# Side-chain swaps in a minibinder against holo-[acyl-carrier-protein] synthase

The target is holo-[acyl-carrier-protein] synthase from Nitrospirota.

Target sequence: MIYGIGVDIVEIDRIRDAVDRWGERFLRRVFTEHEIAYSYKKKEPYLPLSVRFAAKEAFIKAISAEIHLAMNEIEVINREGGQPFIEVKGRLKTFFEERSIRRVHLSMSHERKYGMACVVVEK

Starting binder sequence: NPPSPEAFEPFPAEEVEKVIQKVAEYLIEARKRIPAPSYKEQYKLIFDIALALLKDPGYDYKAAVEKRMRELQ

Folding the sequences together gives this model.
């Protein structure tokens, strides 16, 4: 069964501009330390930052107004050779158990100007 | 208003995710040629067209995306 669905499309330049303007304050408000470290290992760090931003927004849309999460409370994990996933821990784990949420399906993609993500929350 | 999550329940969650992503990716491509409506309108059309494509695999979703984008001008 499906608990919720979300999609988000973000301009990479808007993420770049936010980092240029606010620097570490923006980065740490939106992203976890692991996500920042992962993204800045890449040739173009704004690509992985943008798809993570989109993933977090899509996830928030998919779980609705039943829980309020800060962007940096949502963490996208990448493994080499593996699909990215959203880590479920702390009060998010408790929320999932209370709603019998079983899986989060996440896809992320980008092209030259945009990042996007789709989330389907299965229960 | 976009379809509720319940409208997608007849379909496997993985298939729903793949179809929504397919429609969204085409919309991003179409935005290069057709002025984009608001993000709220784009998300609504993605869900509407994805649901139609899930119900009918032969549905011409690319034409539908372009038609909806032009109608929302």
């Amino acid at each position: 069964m499906i608990y919720g669905i979300g999609v988000d499309i973000v301009e990479i330049d808007r993420i770049r501009d936010a980092v240029d303007r606010w620097g570490e304050r923006f980065l740490r408000r939106v992203f976890t330390e692991h996500e920042i470290a992962y993204s800045y290992k890449k040739k173009e760090p704004y690509l992985p930052l943008s798809v993570r931003f989109a993933a977090k927004e899509a996830f928030i849309k998919a779980i609705s107004a039943e829980i309020h999460l800060a962007m940096n409370e949502i963490e996208v994990i990448n493994r080499e050779g593996g699909q990215p996933f959203i880590e479920v821990k702390g009060r998010l784990k408790t929320f999932f158990e209370e709603r019998s949420i079983r899986r989060v399906h996440l896809s992320m993609s980008h092209e030259r100007k945009y990042g996007m993500a789709c989330v389907v929350v299965e229960k | 208003n976009p379809p509720s999550p319940e409208a997608f329940e007849p379909f496997p969650a993985e298939e729903v995710e793949k179809v929504i992503q397919k429609v969204a990716e085409y919309l991003i491509e179409a935005r290069k040629r057709i002025p984009a409506p608001s993000y709220k309108e784009q998300y609504k059309l993605i869900f509407d067209i994805a649901l139609a494509l899930l119900k009918d695999p032969g549905y011409d979703y690319k034409a539908a995306v372009e038609k909806r984008m032009r109608e929302l001008q």

All structures and changes in binding described here are computed, not measured.

1. The first candidate carries I28F. In the starting design, Ile28 on the binder's second helix rests against target Ile9, Glu111, Tyr114 and Met116. Predicted binding is reduced. Phe28 cannot be placed reliably, but a rigid ring may be too bulky for a space bounded by these side chains.

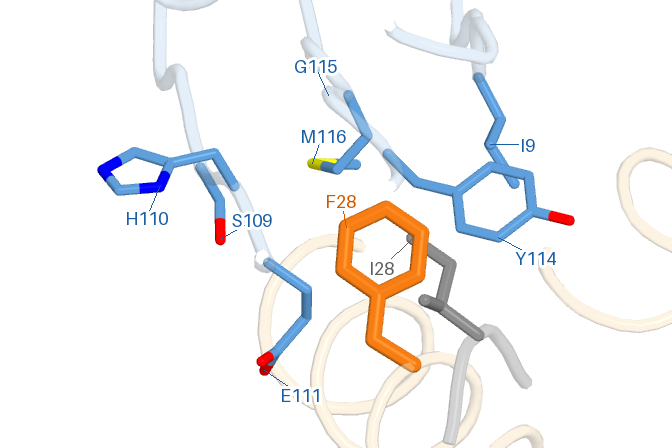
The I28F swap, with the old side chain in gray, the new one in orange, and target residues including Ile9, Glu111, Tyr114 and Met116 in blue. These views use one predicted model apiece and draw its polar contacts as dashes; some don't hold up in repeat predictions, and the text doesn't count them.

2. A13Y puts a large aromatic residue at the start of helix 2, where binder Ala13 meets target Glu122. The candidate scores far below the starting design. Its bound arrangement is uncertain; plausibly the helix lies so close to the target here that little more than a methyl group fits.

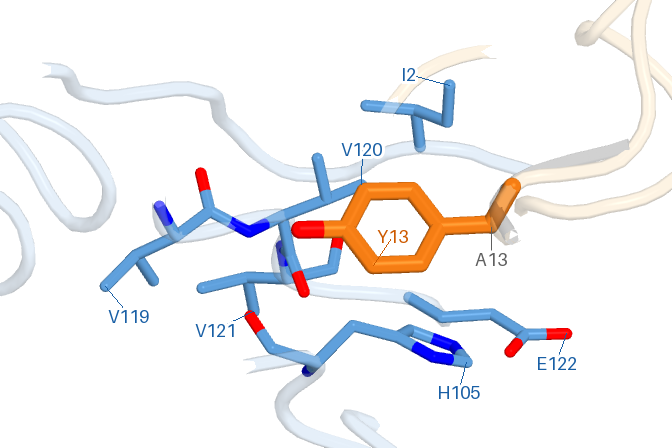
A13Y overlaid on the earlier pose, near target Ile2, His105, Val120 and Glu122.

3. F8S replaces Phe8 of the binder's first helix, which lies against target Ile5. The result is a large predicted loss. No dependable model of the complex emerges, though a small, polar serine would probably leave the hydrophobic isoleucine poorly covered.

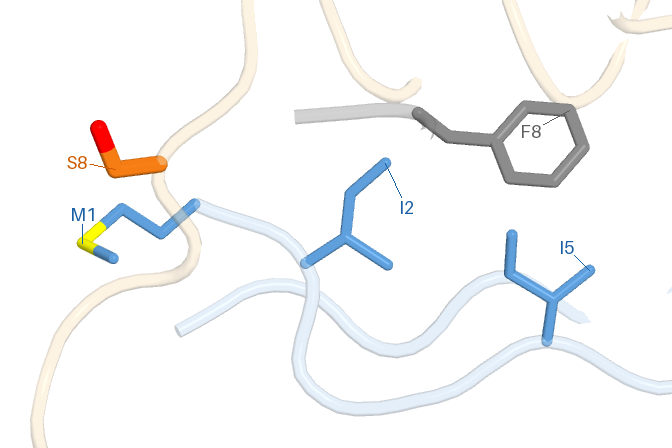
F8S superimposed on the earlier pose, with target Met1, Ile2 and Ile5.

4. A13L/I20E/L27D/I46T alters helices 2 and 3. Binder Ala13 touches target Glu122, and binder Ile20 sits on target Ile5 and Cys118. Binder Leu27 only grazes target Ile9, as binder Ile46 does target Val7 and Ile9. Predicted binding falls sharply, and the binder has no clear placement. Two new carboxylates facing nonpolar surface are a likely burden, but the four effects cannot be separated.

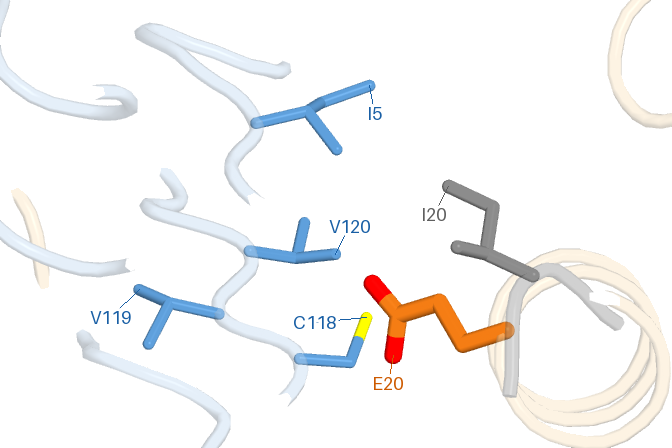
I20E overlaid on the earlier pose, beside target Ile5, Cys118 and Val120.

5. F8P returns to the binder phenylalanine that covers target Ile5. This candidate is predicted to bind much more weakly than the starting design, and its contacts cannot be assigned. Proline may distort helix 1, but since serine fares similarly, the simplest inference is that the large nonpolar ring is missed.

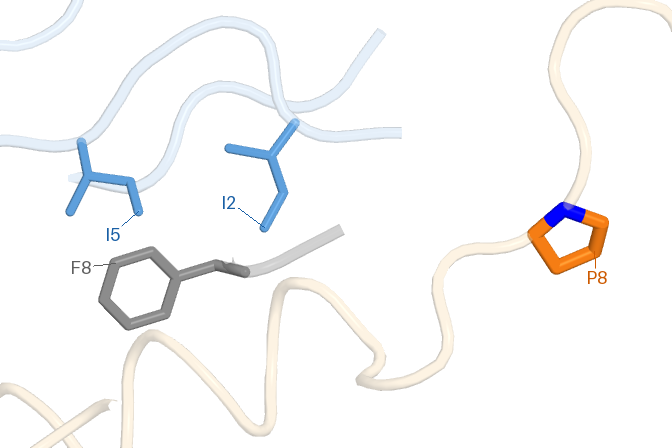
F8P set onto the earlier pose, next to target Ile2 and Ile5.

6. Y43N changes a residue of the binder's third helix that leans on target Val7. The swap is predicted to diminish binding. Where Asn43 sits is unresolved, although a short amide seems a poor substitute for an aromatic face against valine.

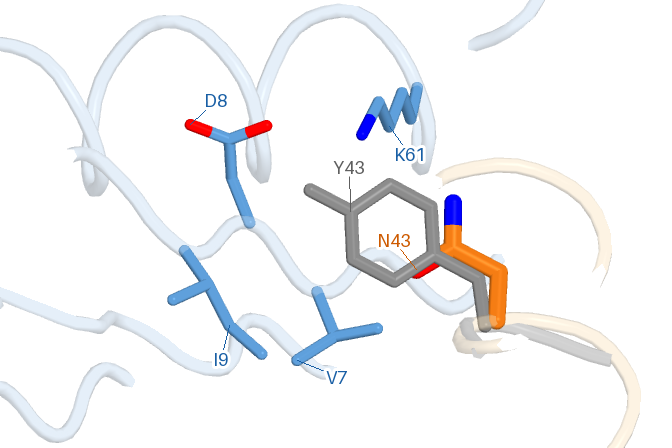
Y43N overlaid on the earlier pose, with target Val7, Asp8, Ile9 and Lys61.

7. R31W lies late in helix 2, where binder Arg31 both touches target Tyr114 and hydrogen-bonds to it. Predicted binding is greatly improved, and this candidate becomes the running best. Trp31 gives up the hydrogen bond but lies against both Ile9 and Tyr114 of the target, while binder Glu17 gains contact with target Cys118. The broad indole probably buries more nonpolar surface than the flexible arginine does.

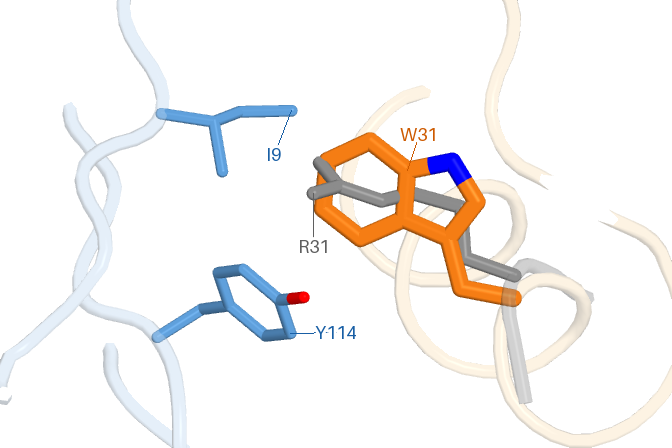
R31W beside target Ile9 and Tyr114.

8. P5N/P12D/I28L/Y39V involves all three helices and a loop. Binder Pro5 rests on target Gly4, and the loop's Pro12 has no lasting partner. Binder Ile28 contacts target Ile9, Glu111, Tyr114 and Met116, while binder Tyr39 touches and hydrogen-bonds to target Lys61. The candidate scores far below the running best. Binder Leu28 keeps the same neighbors and Asn5 adds a hydrogen bond to the backbone of target Tyr3, but neither Asp12 nor Val39 holds a target contact. Binder Tyr43 now bonds to target Asp8 and Lys61. Losing the ring at position 39 or two stiffening prolines could outweigh the new bonds, though no single swap can be blamed.

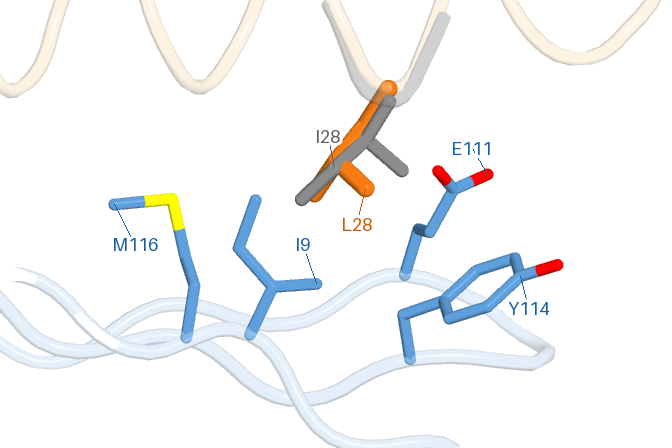
I28L among target Ile9, Glu111, Tyr114 and Met116.

9. Q21L removes an amide from the middle of helix 2, where binder Gln21 contacts target Ser107 and hydrogen-bonds to it. The outcome is a predicted loss. Leu21 actually touches more of the target, spanning Ser107 to Ser109 and Met116 to Cys118, but the bond is gone, and binder Ala13 and Val16 part from target Glu122 and Ile2. Covering serine hydroxyls without offering a polar partner may cost more than the extra packing returns.

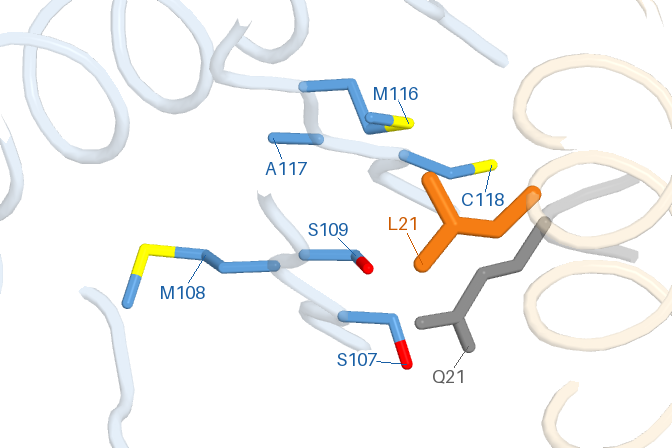
Q21L with target Ser107, Ser109, Met116 and Cys118.

10. I20L moves the branch point of the binder side chain lying on target Ile5 and Cys118. Predicted binding is essentially unchanged, and the swap is not kept. Leu20 retains only the cysteine contact, which suggests that a similar size and nonpolar character suffice here.

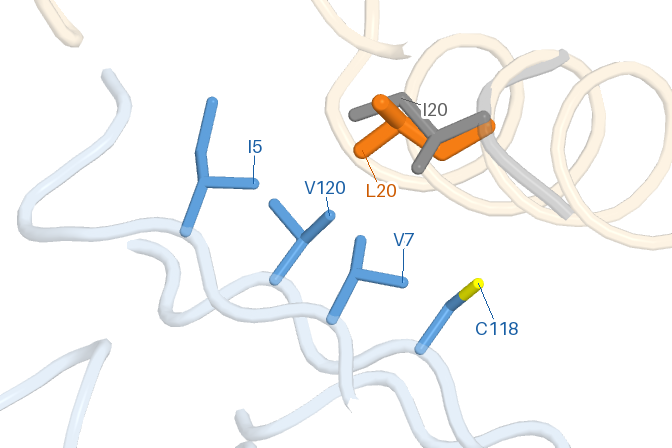
I20L near target Ile5, Val7, Cys118 and Val120.

11. E17V shortens and neutralizes a helix 2 residue. Binder Glu17 lies across target His105, Cys118 and Val120, and hydrogen-bonds to the side chain and backbone of target Ser107. The swap is predicted to boost binding and joins R31W in the running best. Val17 keeps the packing without the bonds. Binder Gln21 shifts its hydrogen bonding from target Ser107 to Ser109 and the Cys118 backbone, and binder Val16 moves from target Ile2 to Val120. Valine probably covers this largely nonpolar patch without the cost of stripping water from a charge.

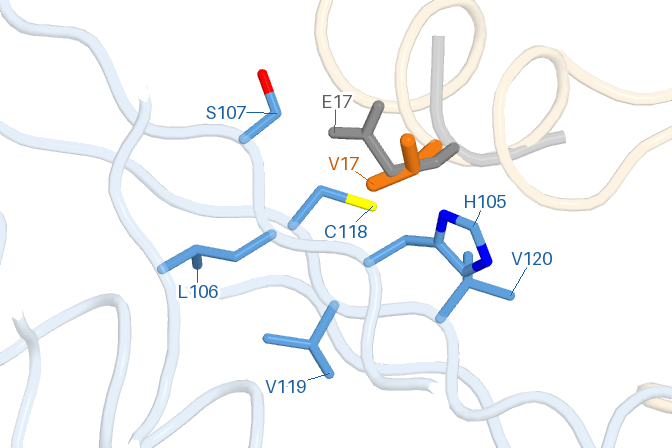
E17V with target His105, Ser107, Cys118 and Val120.

12. A13Y is now applied to the new running best, in which binder Ala13 touches target His105 as well as Glu122. Predicted binding is greatly reduced, with no trustworthy placement for the tyrosine. The same result in two backgrounds supports the idea that space is tight here.

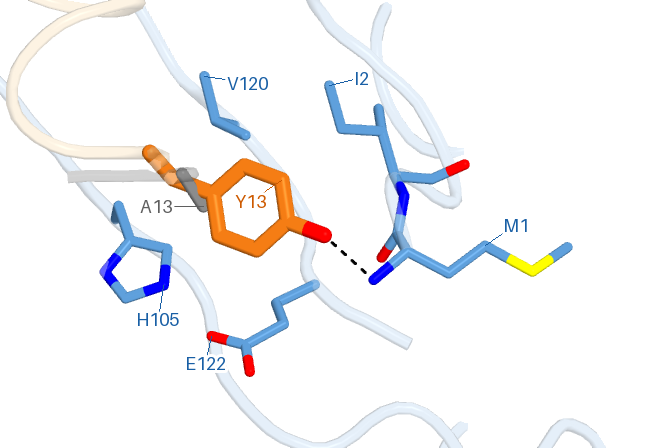
A13Y near target Ile2, His105, Val120 and Glu122.

13. I20L/W31R/Y39W/F47L makes two swaps each in helices 2 and 3. Binder Ile20 contacts target Ile5 and Cys118, binder Trp31 covers target Ile9 and Tyr114, and binder Phe47 meets target Ile5 and Val7. Binder Tyr39 has no persistent contact in this background. The candidate scores above the running best and replaces it, carrying all four swaps forward. Trp39 lies along target Val7, Asp8 and Ile9, while the other three make narrower contact: Leu20 with target Cys118, Arg31 with target Tyr114, and Leu47 faintly with target Val7. Binder Lys32 regains a salt bridge to target Glu111, and binder Gln21 bonds to target Ser107 again. The new indole may take over the covering of target Ile9 from position 31, but its share of the gain is not isolated.

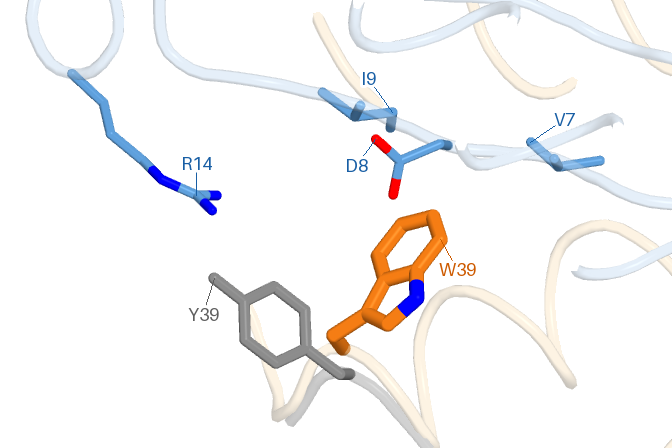
Y39W alongside target Val7, Asp8, Ile9 and Arg14.

14. E14S trims a binder glutamate early in helix 2 that only brushes target His105. The candidate scores about level with the running best and is set aside. Ser14 makes equally faint contact, so the charge appears to matter little.

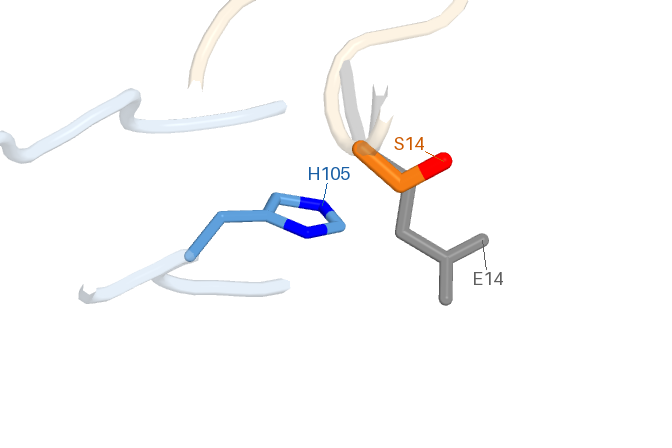
E14S beside target His105.

15. E14L places a hydrophobic side chain at the same binder position, on the fringe of target His105. There is no appreciable predicted gain or loss, and Glu14 stays. Leucine also just skims the histidine, as would be expected of a position facing mostly solvent.

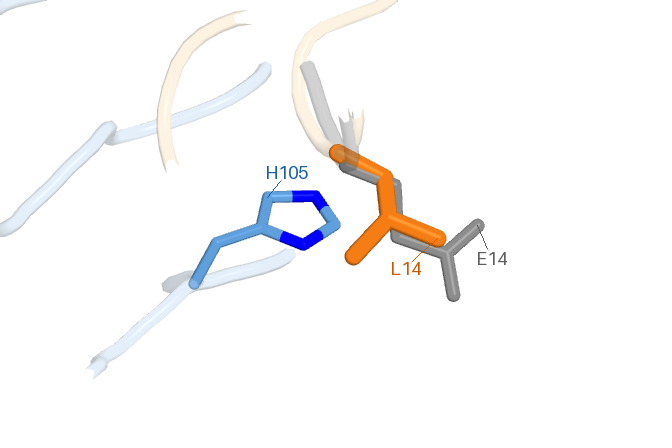
E14L beside target His105.

16. A13Y/V17H/I28H/W39F introduces a different ring at each of four binder sites. Ala13 touches target His105 and Glu122; Val17 covers target His105, Cys118 and Val120; Ile28 sits among target Ile9, Glu111, Tyr114 and Met116; and Trp39 spans target Val7 to Ile9. The candidate is predicted to bind far more weakly, and its bound geometry is unclear. A13Y could be enough to explain this, given its effect alone, so little can be concluded about the other swaps.

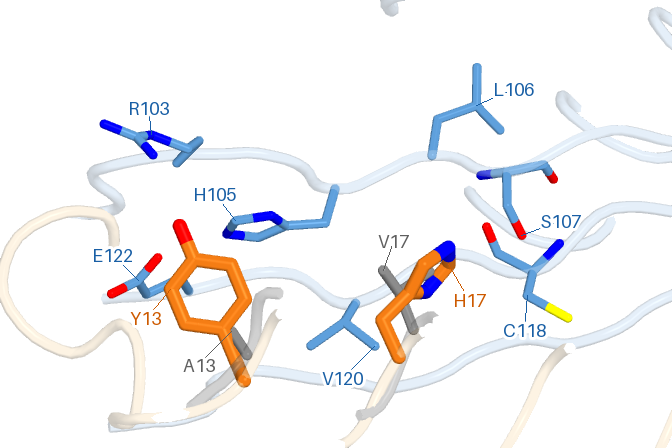
V17H and A13Y overlaid on the earlier pose, with target His105, Cys118, Val120 and Glu122.

17. P5L changes the proline in binder helix 1 that now touches target Ile2 and Gly4. Predicted binding holds about steady, and the running best stands. Leu5 contacts target Gly4 and Ile5, apparently an even trade of one isoleucine for another.

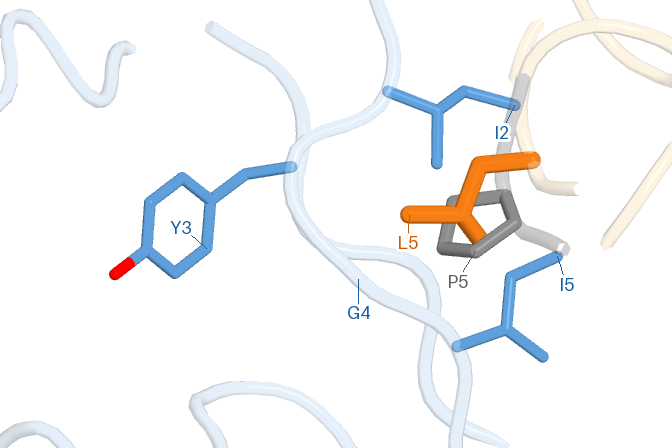
P5L along target Ile2, Tyr3, Gly4 and Ile5.

18. L20Y enlarges the binder residue resting on target Cys118. A large predicted loss follows. Tyr20 reaches target Ile5 and Val120 as well as the cysteine, while binder Gln21 stops packing against target Ser107. These contacts do not explain the size of the loss; the ring may crowd the interface or bury its hydroxyl without a partner.

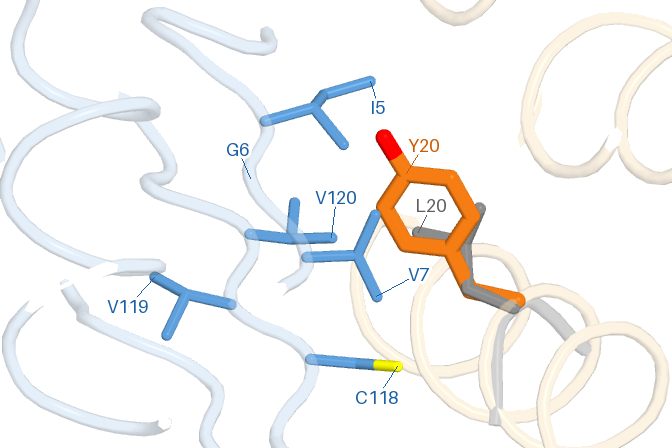
L20Y among target Ile5, Val7, Cys118 and Val120.

19. L20E puts a charge in place of the same binder leucine, over target Cys118. The candidate scores below the running best. Glu20 touches target Ile5 and Cys118, and binder Gln21 again loses its packing against target Ser107. A carboxylate is probably costly to bury in such nonpolar surroundings.

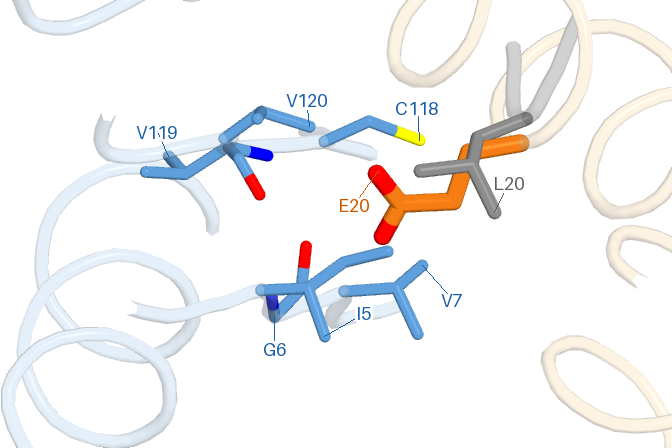
L20E among target Ile5, Val7, Cys118 and Val120.

The best design overall is candidate 13, which differs from the start by E17V/I20L/Y39W/F47L, position 31 having returned to arginine. It is predicted to bind much more tightly than the starting design, and its interface is modelled with confidence.

Final binder sequence: NPPSPEAFEPFPAEEVVKVLQKVAEYLIEARKRIPAPSWKEQYKLILDIALALLKDPGYDYKAAVEKRMRELQ

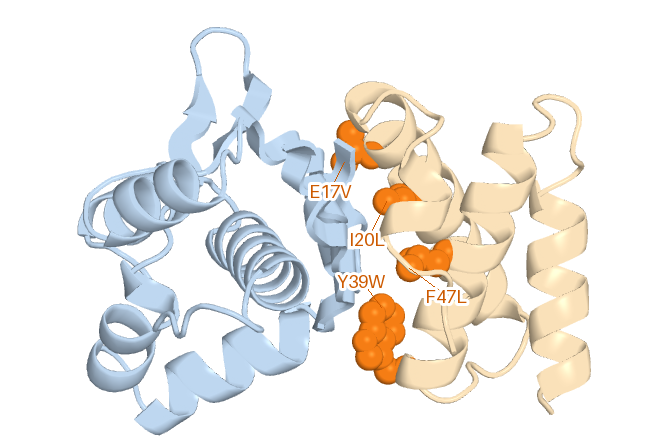
The final complex, with the target in pale blue, the binder in pale orange and the side chains that differ from the start as orange spheres.

The predictions favor a binder that covers the target's strands with nonpolar side chains of the right size. Along helix 2, that means a small alanine at 13 against target His105 and Glu122, valine at 17 and leucine or isoleucine at 20 around target Cys118, and isoleucine at 28 beside target Ile9 and Met116. Aromatic rings are favored at binder position 8, over target Ile5, and at 43, over target Val7. A tryptophan reaching target Ile9 also appears useful, with direct support at binder position 31 and support only in combination at 39.

Among polar contacts, the predictions prefer a hydrogen-bonding glutamine to leucine at binder position 21, near target Ser107. The final model also pairs binder Glu25 with target Ser109 and binder Lys32 with target Glu111, though neither binder residue is varied. Binder positions 5 and 14 tolerate the single swaps tried. The predictions disfavor bulky rings at 13, 20 and 28, a negative charge at 20, and small replacements for the rings at 8 and 43.